Mutations in a nanobody directed at a Haladaptatus reactivase subunit

The target was a glycerol dehydratase reactivase beta/small subunit family protein from an unclassified Haladaptatus, or possibly one domain of it. No binding was measured, and all structures and outcomes described here were computed.

Target sequence: MSNTVPSLRPQILVYHHGGRCDVLDFVEYGIEEEGVPWQVERIPRDELLMVANMAAEDSRLGIGIAIGDGNPSRIVLQHERMPEEQPIFDLSSPTTTQARLLGANSARLAKRTPLKRIRE

Starting nanobody sequence: QVQLQESGGGLVQAGGSLRLSCAASGRTDLVNSMGWFRQAPGKEREFVTAINLSYGYTNYADSVKGRFTISRDNAKNTAYLQMNSLKPEDTAVYYCAGIRKGILKTVEAAEYWGQGTQVTVSS

Folding the sequences together gives this model.
């Protein structure tokens, strides 16, 4: 096996509040399409800006995503070098298309390739 | 270089309580999470609990939820594990662990280990 130990692997971290949902699935599809490793964990906290920043700080790539399955749902994409109050993307009631684009952009951020525009 | 030293283990009757401490020294600025794992005789080392030192977010193994509480004192570079309502099944060597980055929930995640402290819960 040529993989590093999973905990030492540079990975995007995706922290989600509730159970699996379409938003989470499409975030993962977006990341996978760009070919960057990621790990999903359940963090049942409503403070999504804090959760995204914590995920970014926990990530060896410095990139974190927080997903809230509340009403409305919400996704936050963050980099560890950004202020907690200034996430890269903060989408309320995202469509599955927007979730997939946010996932892709998290990977593109890691690869330093141009980000895709996310139309609201 | 980070060193972790556990203390507070011992013998206690079922239903009793113990408090473990883990003091970190050396390059403690590199540690973002601390926690405990435990190993009973003949079993694999398993996750017990962890705390993110910056945000205070805690995780617990299902078997200890509601009975164990992890906390930290960042000024002293120390994490604490309050163990209440102890059961014979909690008998194990308890190891403090730490990690610079990542999720501290598996043995493979841990970058730093203490030497362990014995907790024995008699029936």
């Amino acid at each position: 096996m040529s993989n590093t130990v999973p905990s030492l692997r540079p990975q995007i971290l995706v922290y989600h509040h509730g159970g699996r949902c379409d938003v989470l699935d499409f975030v993962e599809y977006g990341i996978e399409e760009e070919g960057v490793p990621w790990q999903v964990e359940r963090i049942p906290r409503d403070e999504l800006l804090m959760v995204a920043n914590m995920a970014a700080e926990d990530s060896r790539l410095g990139i974190g995503i927080a997903i809230g399955d509340g009403n409305p749902s919400r996704i936050v994409l963050q980099h560890e070098r950004m202020p907690e109050e200034q996430p890269i993307f903060d989408l309320s009631s995202p469509t599955t298309t927007q979730a997939r684009l946010l996932g892709a952009n998290s990977a593109r951020l890691a690869k330093r390739t141009p980000l895709k525009r996310i139309r609201e | 270089q980070v060193q972790l030293q556990e203390s507070g283990g011992g013998l206690v009757q079922a239903g009793g309580s113990l408090r473990l401490s883990c003091a970190a020294s050396g390059r403690t600025d590199l540690v973002n999470s601390m926690g405990w794992f435990r190993q009973a005789p003949g079993k694999e080392r398993e996750f017990v609990t962890a705390i993110n030192l910056s945000y205070g977010y805690t995780n617990y193994a299902d078997s200890v939820k509601g009975r164990f509480t992890i906390s930290r004192d960042n000024a002293k570079n120390t994490a604490y594990l309050q163990m209440n309502s102890l059961k014979p099944e909690d008998t194990a060597v308890y190891y403090c662990a730490g990690i610079r980055k990542g999720i501290l929930k598996t043995v493979e995640a841990a970058e730093y280990w203490g030497q362990g402290t014995q907790v024995t819960v008699s029936s």

The site centred on a helical stretch of the target carrying Met50, Asn53, Met54, Glu57 and Asp58. Around it lay strand residues, including Leu13, Tyr15 and Glu41, and loop residues, including Arg60, Glu80 and Glu84. The binder, a 123-residue nanobody, approached mainly through its CDR2 and CDR3 loops. Residues are numbered sequentially, without an antibody scheme. Each trial was compared with its parent, the best design up to that point.

The first trial made K101E in CDR3. The binder's Lys101 had formed a salt bridge with the target's Glu80, hydrogen-bonded to the backbone of Glu57 and rested against Arg60. With K101E, the binder was predicted to bind far less tightly. It could not be placed reliably, probably because glutamate would repel Glu80 and could not donate the hydrogen bond.

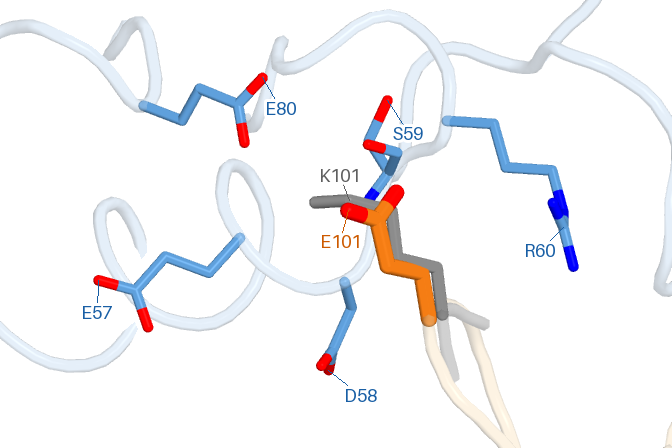
K101E, overlaid on the parent's pose near Glu57, Arg60 and Glu80, with the old side chain gray, the new one orange and target residues blue. Here and below, any dashes link polar atoms that lie close in one sampled model; the discussion ignores those that don't recur across predictions.

Trial 2 combined Y55M and Y57G in CDR2. Tyr55 had lain against the target's Met50, Met54 and Glu57, hydrogen-bonding to Asn53 and Glu57, while Tyr57 covered Ile43, Arg45 and Met54. These substitutions sharply reduced predicted affinity, and no dependable complex emerged. Removing both rings presumably uncovered much of the nonpolar surface around Met54, though their separate contributions were unresolved.

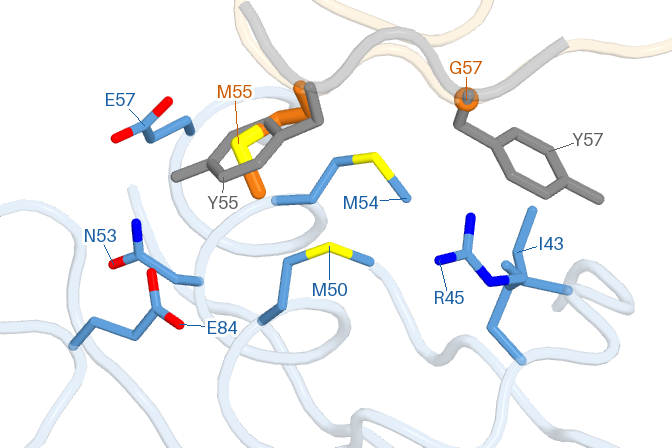
Y55M and Y57G, overlaid on the parent's pose beside the target's Ile43, Arg45, Met50 and Met54.

Trial 3 paired N32Y in CDR1 with Y57M. Asn32 had only grazed the target's Glu57, and Tyr57 lay over Ile43, Arg45 and Met54. For this variant, modelled binding deteriorated greatly, leaving its position uncertain. Flexible methionine may have been a poor substitute for a flat ring, or the added tyrosine may have crowded the helix.

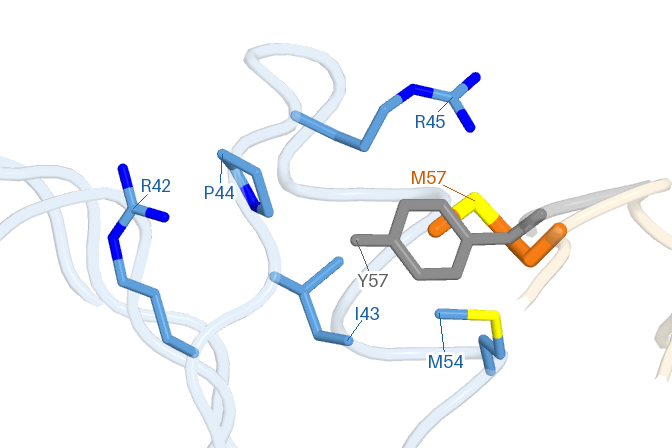
Y57M beside the target's Ile43, Arg45 and Met54.

Trial 4 introduced L30S in CDR1 and E111D in CDR3. Leu30 had made no lasting contact, whereas Glu111 touched the target's Leu8 and formed a salt bridge with Arg60. With these mutations, the binder appeared in the model to bind more tightly, and both were carried forward. Asp111 kept the salt bridge but left Leu8, and Ser30 stayed clear of the target. The binder's Asn32 gained a hydrogen bond to the Glu57 backbone, while Tyr55 lost its bond to that residue. These exchanges did not clearly explain the gain or assign it to either mutation.

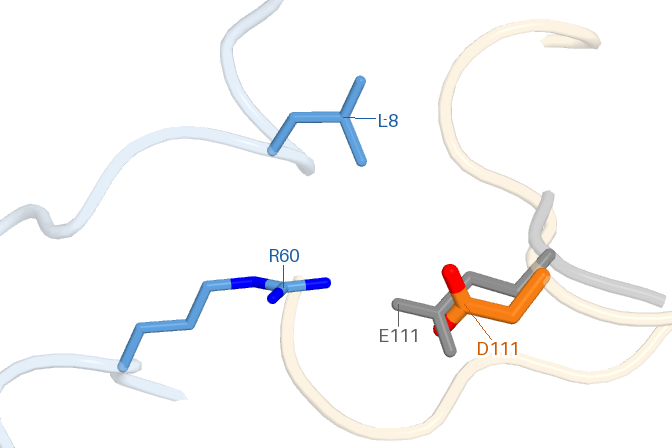
E111D with the target's Leu8 and Arg60.

Trial 5 made G102S and E108R in CDR3. Gly102 had shared a backbone-to-backbone hydrogen bond with the target's Asp58, and Glu108 had merely brushed Ser7. The substitutions greatly reduced predicted affinity and yielded no trustworthy pose. Glycine permits close backbone approaches that even serine can obstruct, making position 102 the likelier cause, although the charge reversal could have contributed.

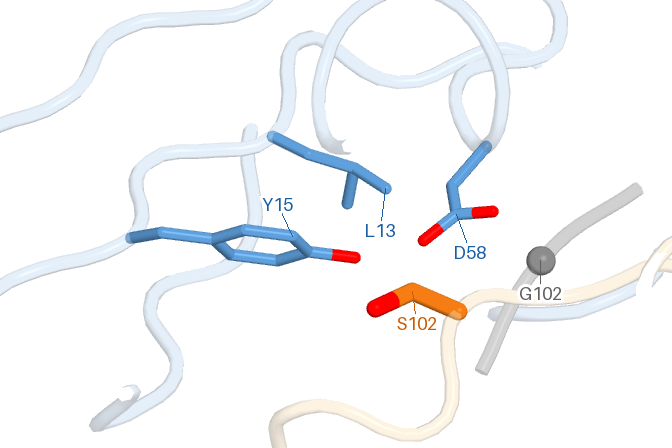
G102S, overlaid on the parent's pose near the target's Leu13, Tyr15 and Asp58.

Trial 6 made Y55F, removing the hydroxyl from a ring that contacted the target's Met50, Met54 and Glu57 and hydrogen-bonded to Asn53. For the Y55F variant, predicted binding deteriorated. Phe55 still lay against all of these residues but formed no hydrogen bond. The ring thus seemed sufficient to hold the pose, with the hydroxyl adding a useful polar attachment.

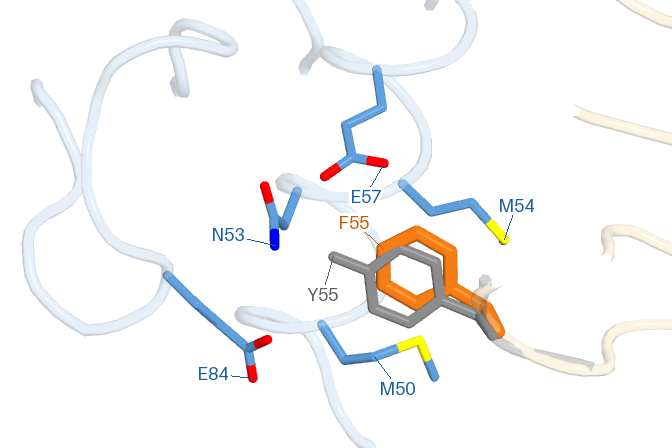
Y55F among the target's Met50, Asn53, Met54, Glu57 and Glu84.

Trial 7 combined S54H in CDR2 with R100Y in CDR3. Ser54 had scarcely reached the target's Glu57, and Arg100 sat near the similarly charged Arg60. With this pair, the binder was predicted to bind more tightly, and it became the parent. His54 hydrogen-bonded to Glu57, Tyr55 gained a hydrogen bond to Glu84, and Tyr100 made no persistent contact. The longer reach of histidine and the relief of charge repulsion were both plausible causes.

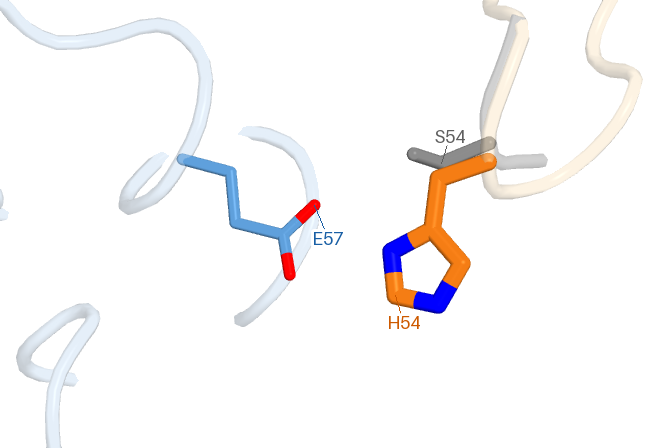
S54H beside the target's Glu57.

Trial 8 introduced Y55R and Y100M. Tyr55 had rested on the target's Met50, Asn53 and Met54, hydrogen-bonding to Asn53 and Glu84, while Tyr100 had no regular partner. These substitutions markedly reduced computed affinity, and the binder found no reliable placement. Despite the nearby glutamates, arginine probably could not replace the ring against the methionines, though an effect of Met100 was not excluded.

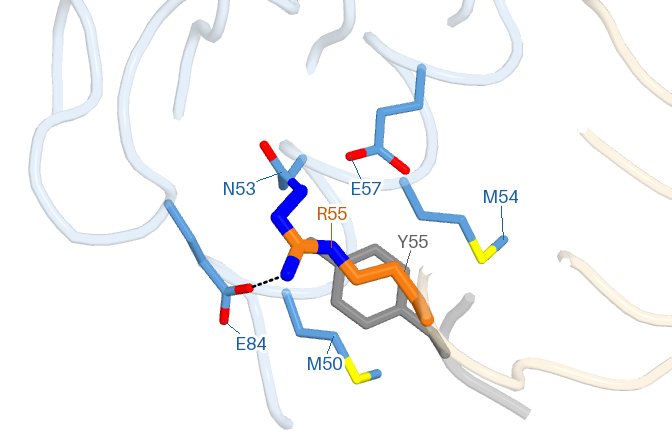
Y55R among the target's Met50, Met54, Glu57 and Glu84.

Trial 9 made N32R and, in CDR2, N52R. Asn32 had hydrogen-bonded to the backbone of the target's Glu57, and Asn52 had touched Met54. For this variant, predicted binding remained about the same, so the parent was retained. Arg32 kept the backbone bond and added a salt bridge to Glu80. Arg52 stayed on Met54, formed a salt bridge with Asp58 and hydrogen-bonded to Tyr15. However, the binder lost the bond from Tyr55 to Asn53, the contact of Ile103 with Leu13 and the salt bridge from Asp111 to Arg60, which may have cancelled the gains.

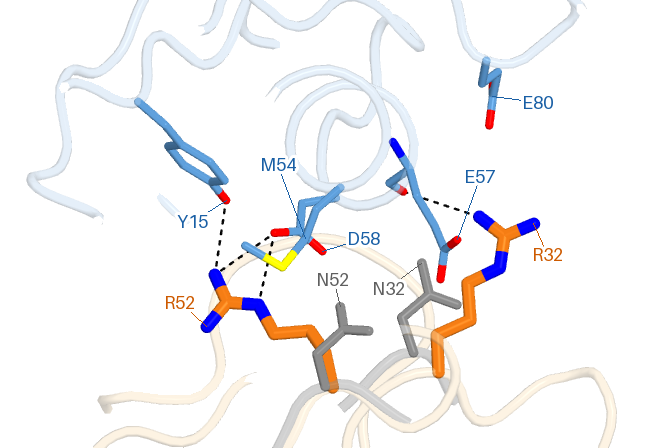
N32R and N52R with the target's Tyr15, Met54, Glu57, Asp58 and Glu80.

Trial 10 paired N32R with N52I, again replacing the asparagines that met the target's Glu57 backbone and Met54. With these mutations, the binder was expected to bind far less tightly. No credible pose was obtained. Since only position 52 differed from the preceding variant, isoleucine was implicated, at least alongside Arg32. Its branched, nonpolar side chain probably fitted badly beside the acidic Glu57 and Asp58.

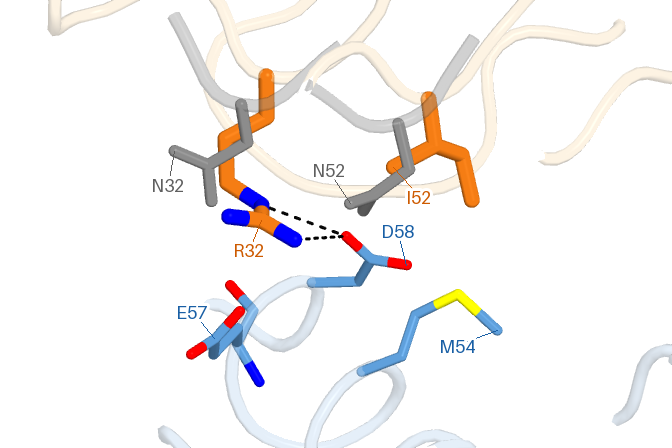
N32R and N52I near the target's Met54, Glu57 and Asp58.

Trial 11 combined N52R with H54T. Asn52 had lain against the target's Met54, and His54 had hydrogen-bonded to Glu57. The substitutions strongly reduced predicted affinity. Arg52 formed salt bridges with Glu57 and Asp58, but Thr54 lost touch with the target. The binder's Tyr55 switched its hydrogen bond from Glu84 to Glu57, Asn32 lost its backbone bond, and Tyr57 left Met54. Threonine may have been too short, or arginine may have displaced its neighbours when Arg32 was absent.

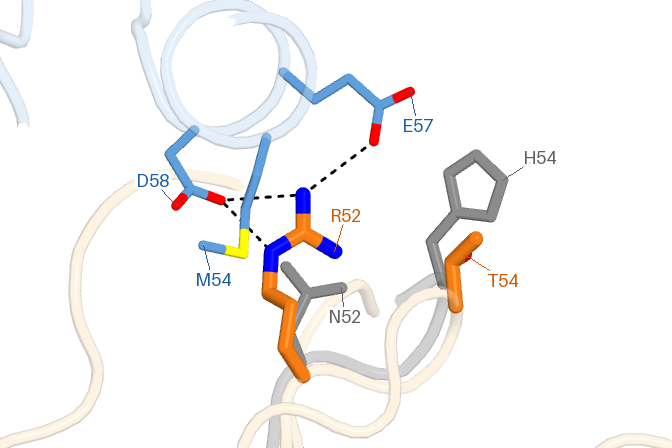
N52R and H54T with the target's Met54, Glu57 and Asp58.

Trial 12 made Y55L alone, replacing the tyrosine that covered the target's Met50 and Met54 and hydrogen-bonded to Asn53 and Glu84. For the Y55L variant, modelled binding deteriorated severely, and the pose became indeterminate. Phenylalanine had cost less in an earlier parent, suggesting that this surface needed a broad aromatic face and that hydrophobicity alone was insufficient.

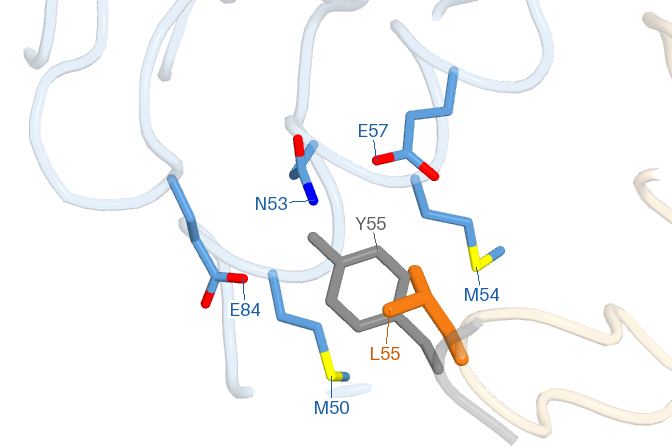
Y55L among the target's Met50, Asn53, Met54 and Glu84.

Trial 13 made N52Q, lengthening by one methylene the side chain that touched the target's Met54. With N52Q, the binder was predicted to bind more tightly, and the mutation was kept. Gln52 remained on Met54 and hydrogen-bonded to Glu57 and Asp58. The binder's His54 and Tyr55 also settled against Glu57, although Tyr55 lost its bond to Asn53. The extra length apparently brought the amide within reach of the acidic residues without the bulk of arginine.

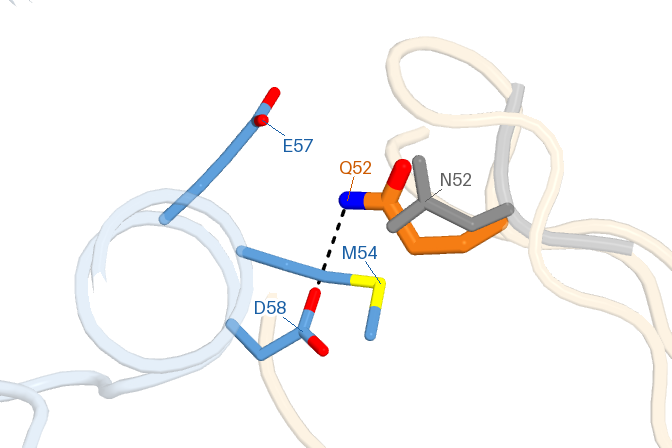
N52Q with the target's Met54, Glu57 and Asp58.

Trial 14 introduced Y55K and G102P. Tyr55 had spanned the target's Met50, Asn53, Met54 and Glu57 and hydrogen-bonded to Glu84, while Gly102 bonded backbone to backbone with Asp58. These substitutions drastically reduced computed affinity, leaving no convincing complex. Either could have been responsible, as lysine lacks a ring, and proline restricts the backbone and has no amide hydrogen to donate.

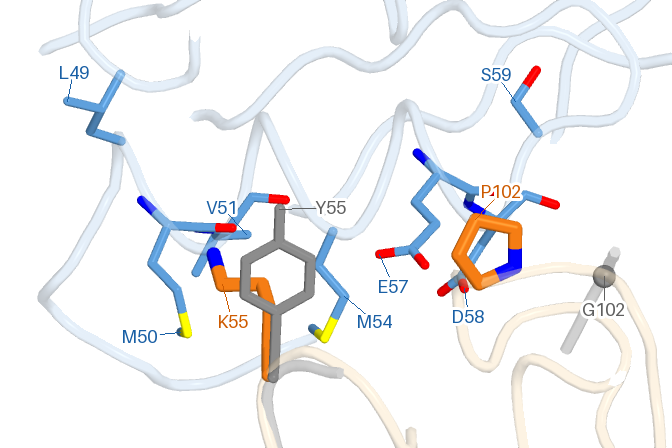
Y55K and G102P, overlaid on the parent's pose near the target's Met50, Met54, Glu57 and Asp58.

Trial 15 made I103S and D111N in CDR3. Ile103 had nestled against the target's Leu13, Gln39 and Glu41, and Asp111 had formed the salt bridge with Arg60. For this variant, predicted binding deteriorated, and the parent was retained. Ser103 hydrogen-bonded to Glu41, Asn111 made only glancing contact with Arg60, and the binder's Glu108 came to rest on Val5. The new contacts apparently did not repay the combined loss of nonpolar packing and charge pairing.

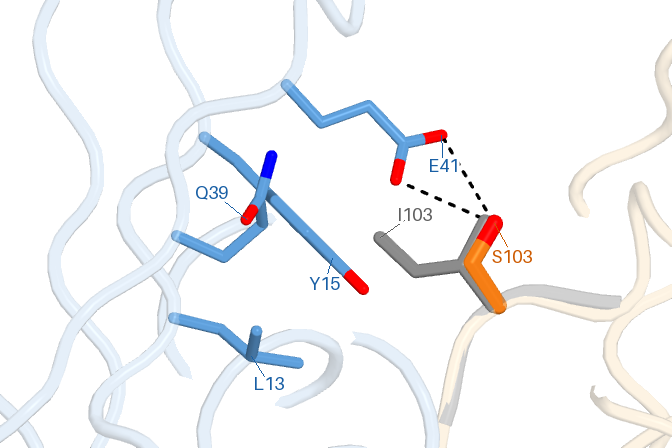
I103S with the target's Leu13, Tyr15, Gln39 and Glu41.

The best design overall came from trial 13 and carried L30S, N52Q, S54H, R100Y and E111D. Its interface was modelled with confidence, and it was predicted to bind far better than the starting nanobody.

Final nanobody sequence: QVQLQESGGGLVQAGGSLRLSCAASGRTDSVNSMGWFRQAPGKEREFVTAIQLHYGYTNYADSVKGRFTISRDNAKNTAYLQMNSLKPEDTAVYYCAGIYKGILKTVEAADYWGQGTQVTVSS

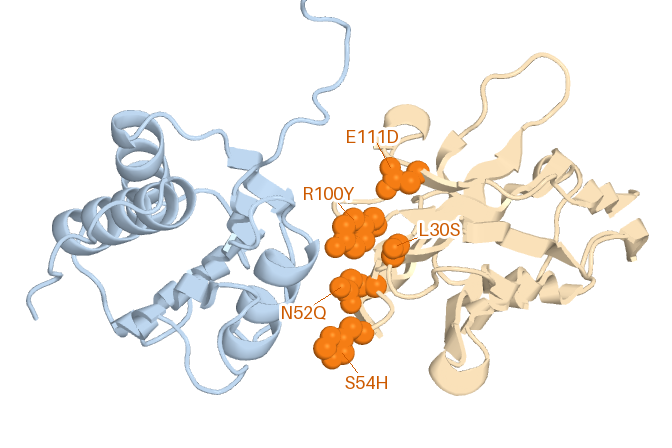
The final complex, with the target pale blue, the binder pale orange and side chains differing from the start as orange spheres.

The predictions favored a binder that covered the target's Met50 and Met54 with aromatic rings and offered hydrogen-bond donors to the neighbouring acidic residues. In CDR2, this meant tyrosine at 55, glutamine at 52, and probably histidine at 54 and tyrosine at 57, supported by Asn32 in CDR1. In CDR3, it meant lysine at 101 for the target's Glu80, with glycine at 102 against Asp58, isoleucine at 103 on the strands and an acidic residue at 111 for Arg60, although these last three were changed only in combination. The binder's Lys105 paired with Glu41 but was never varied. The predictions argued against replacing either CDR2 tyrosine with a nonaromatic residue, placing a negative charge at 101, or putting a branched nonpolar residue at 52, and they suggested avoiding a side chain at 102 or a positive charge beside Arg60. Additional salt bridges brought no predicted benefit when established contacts were lost with them.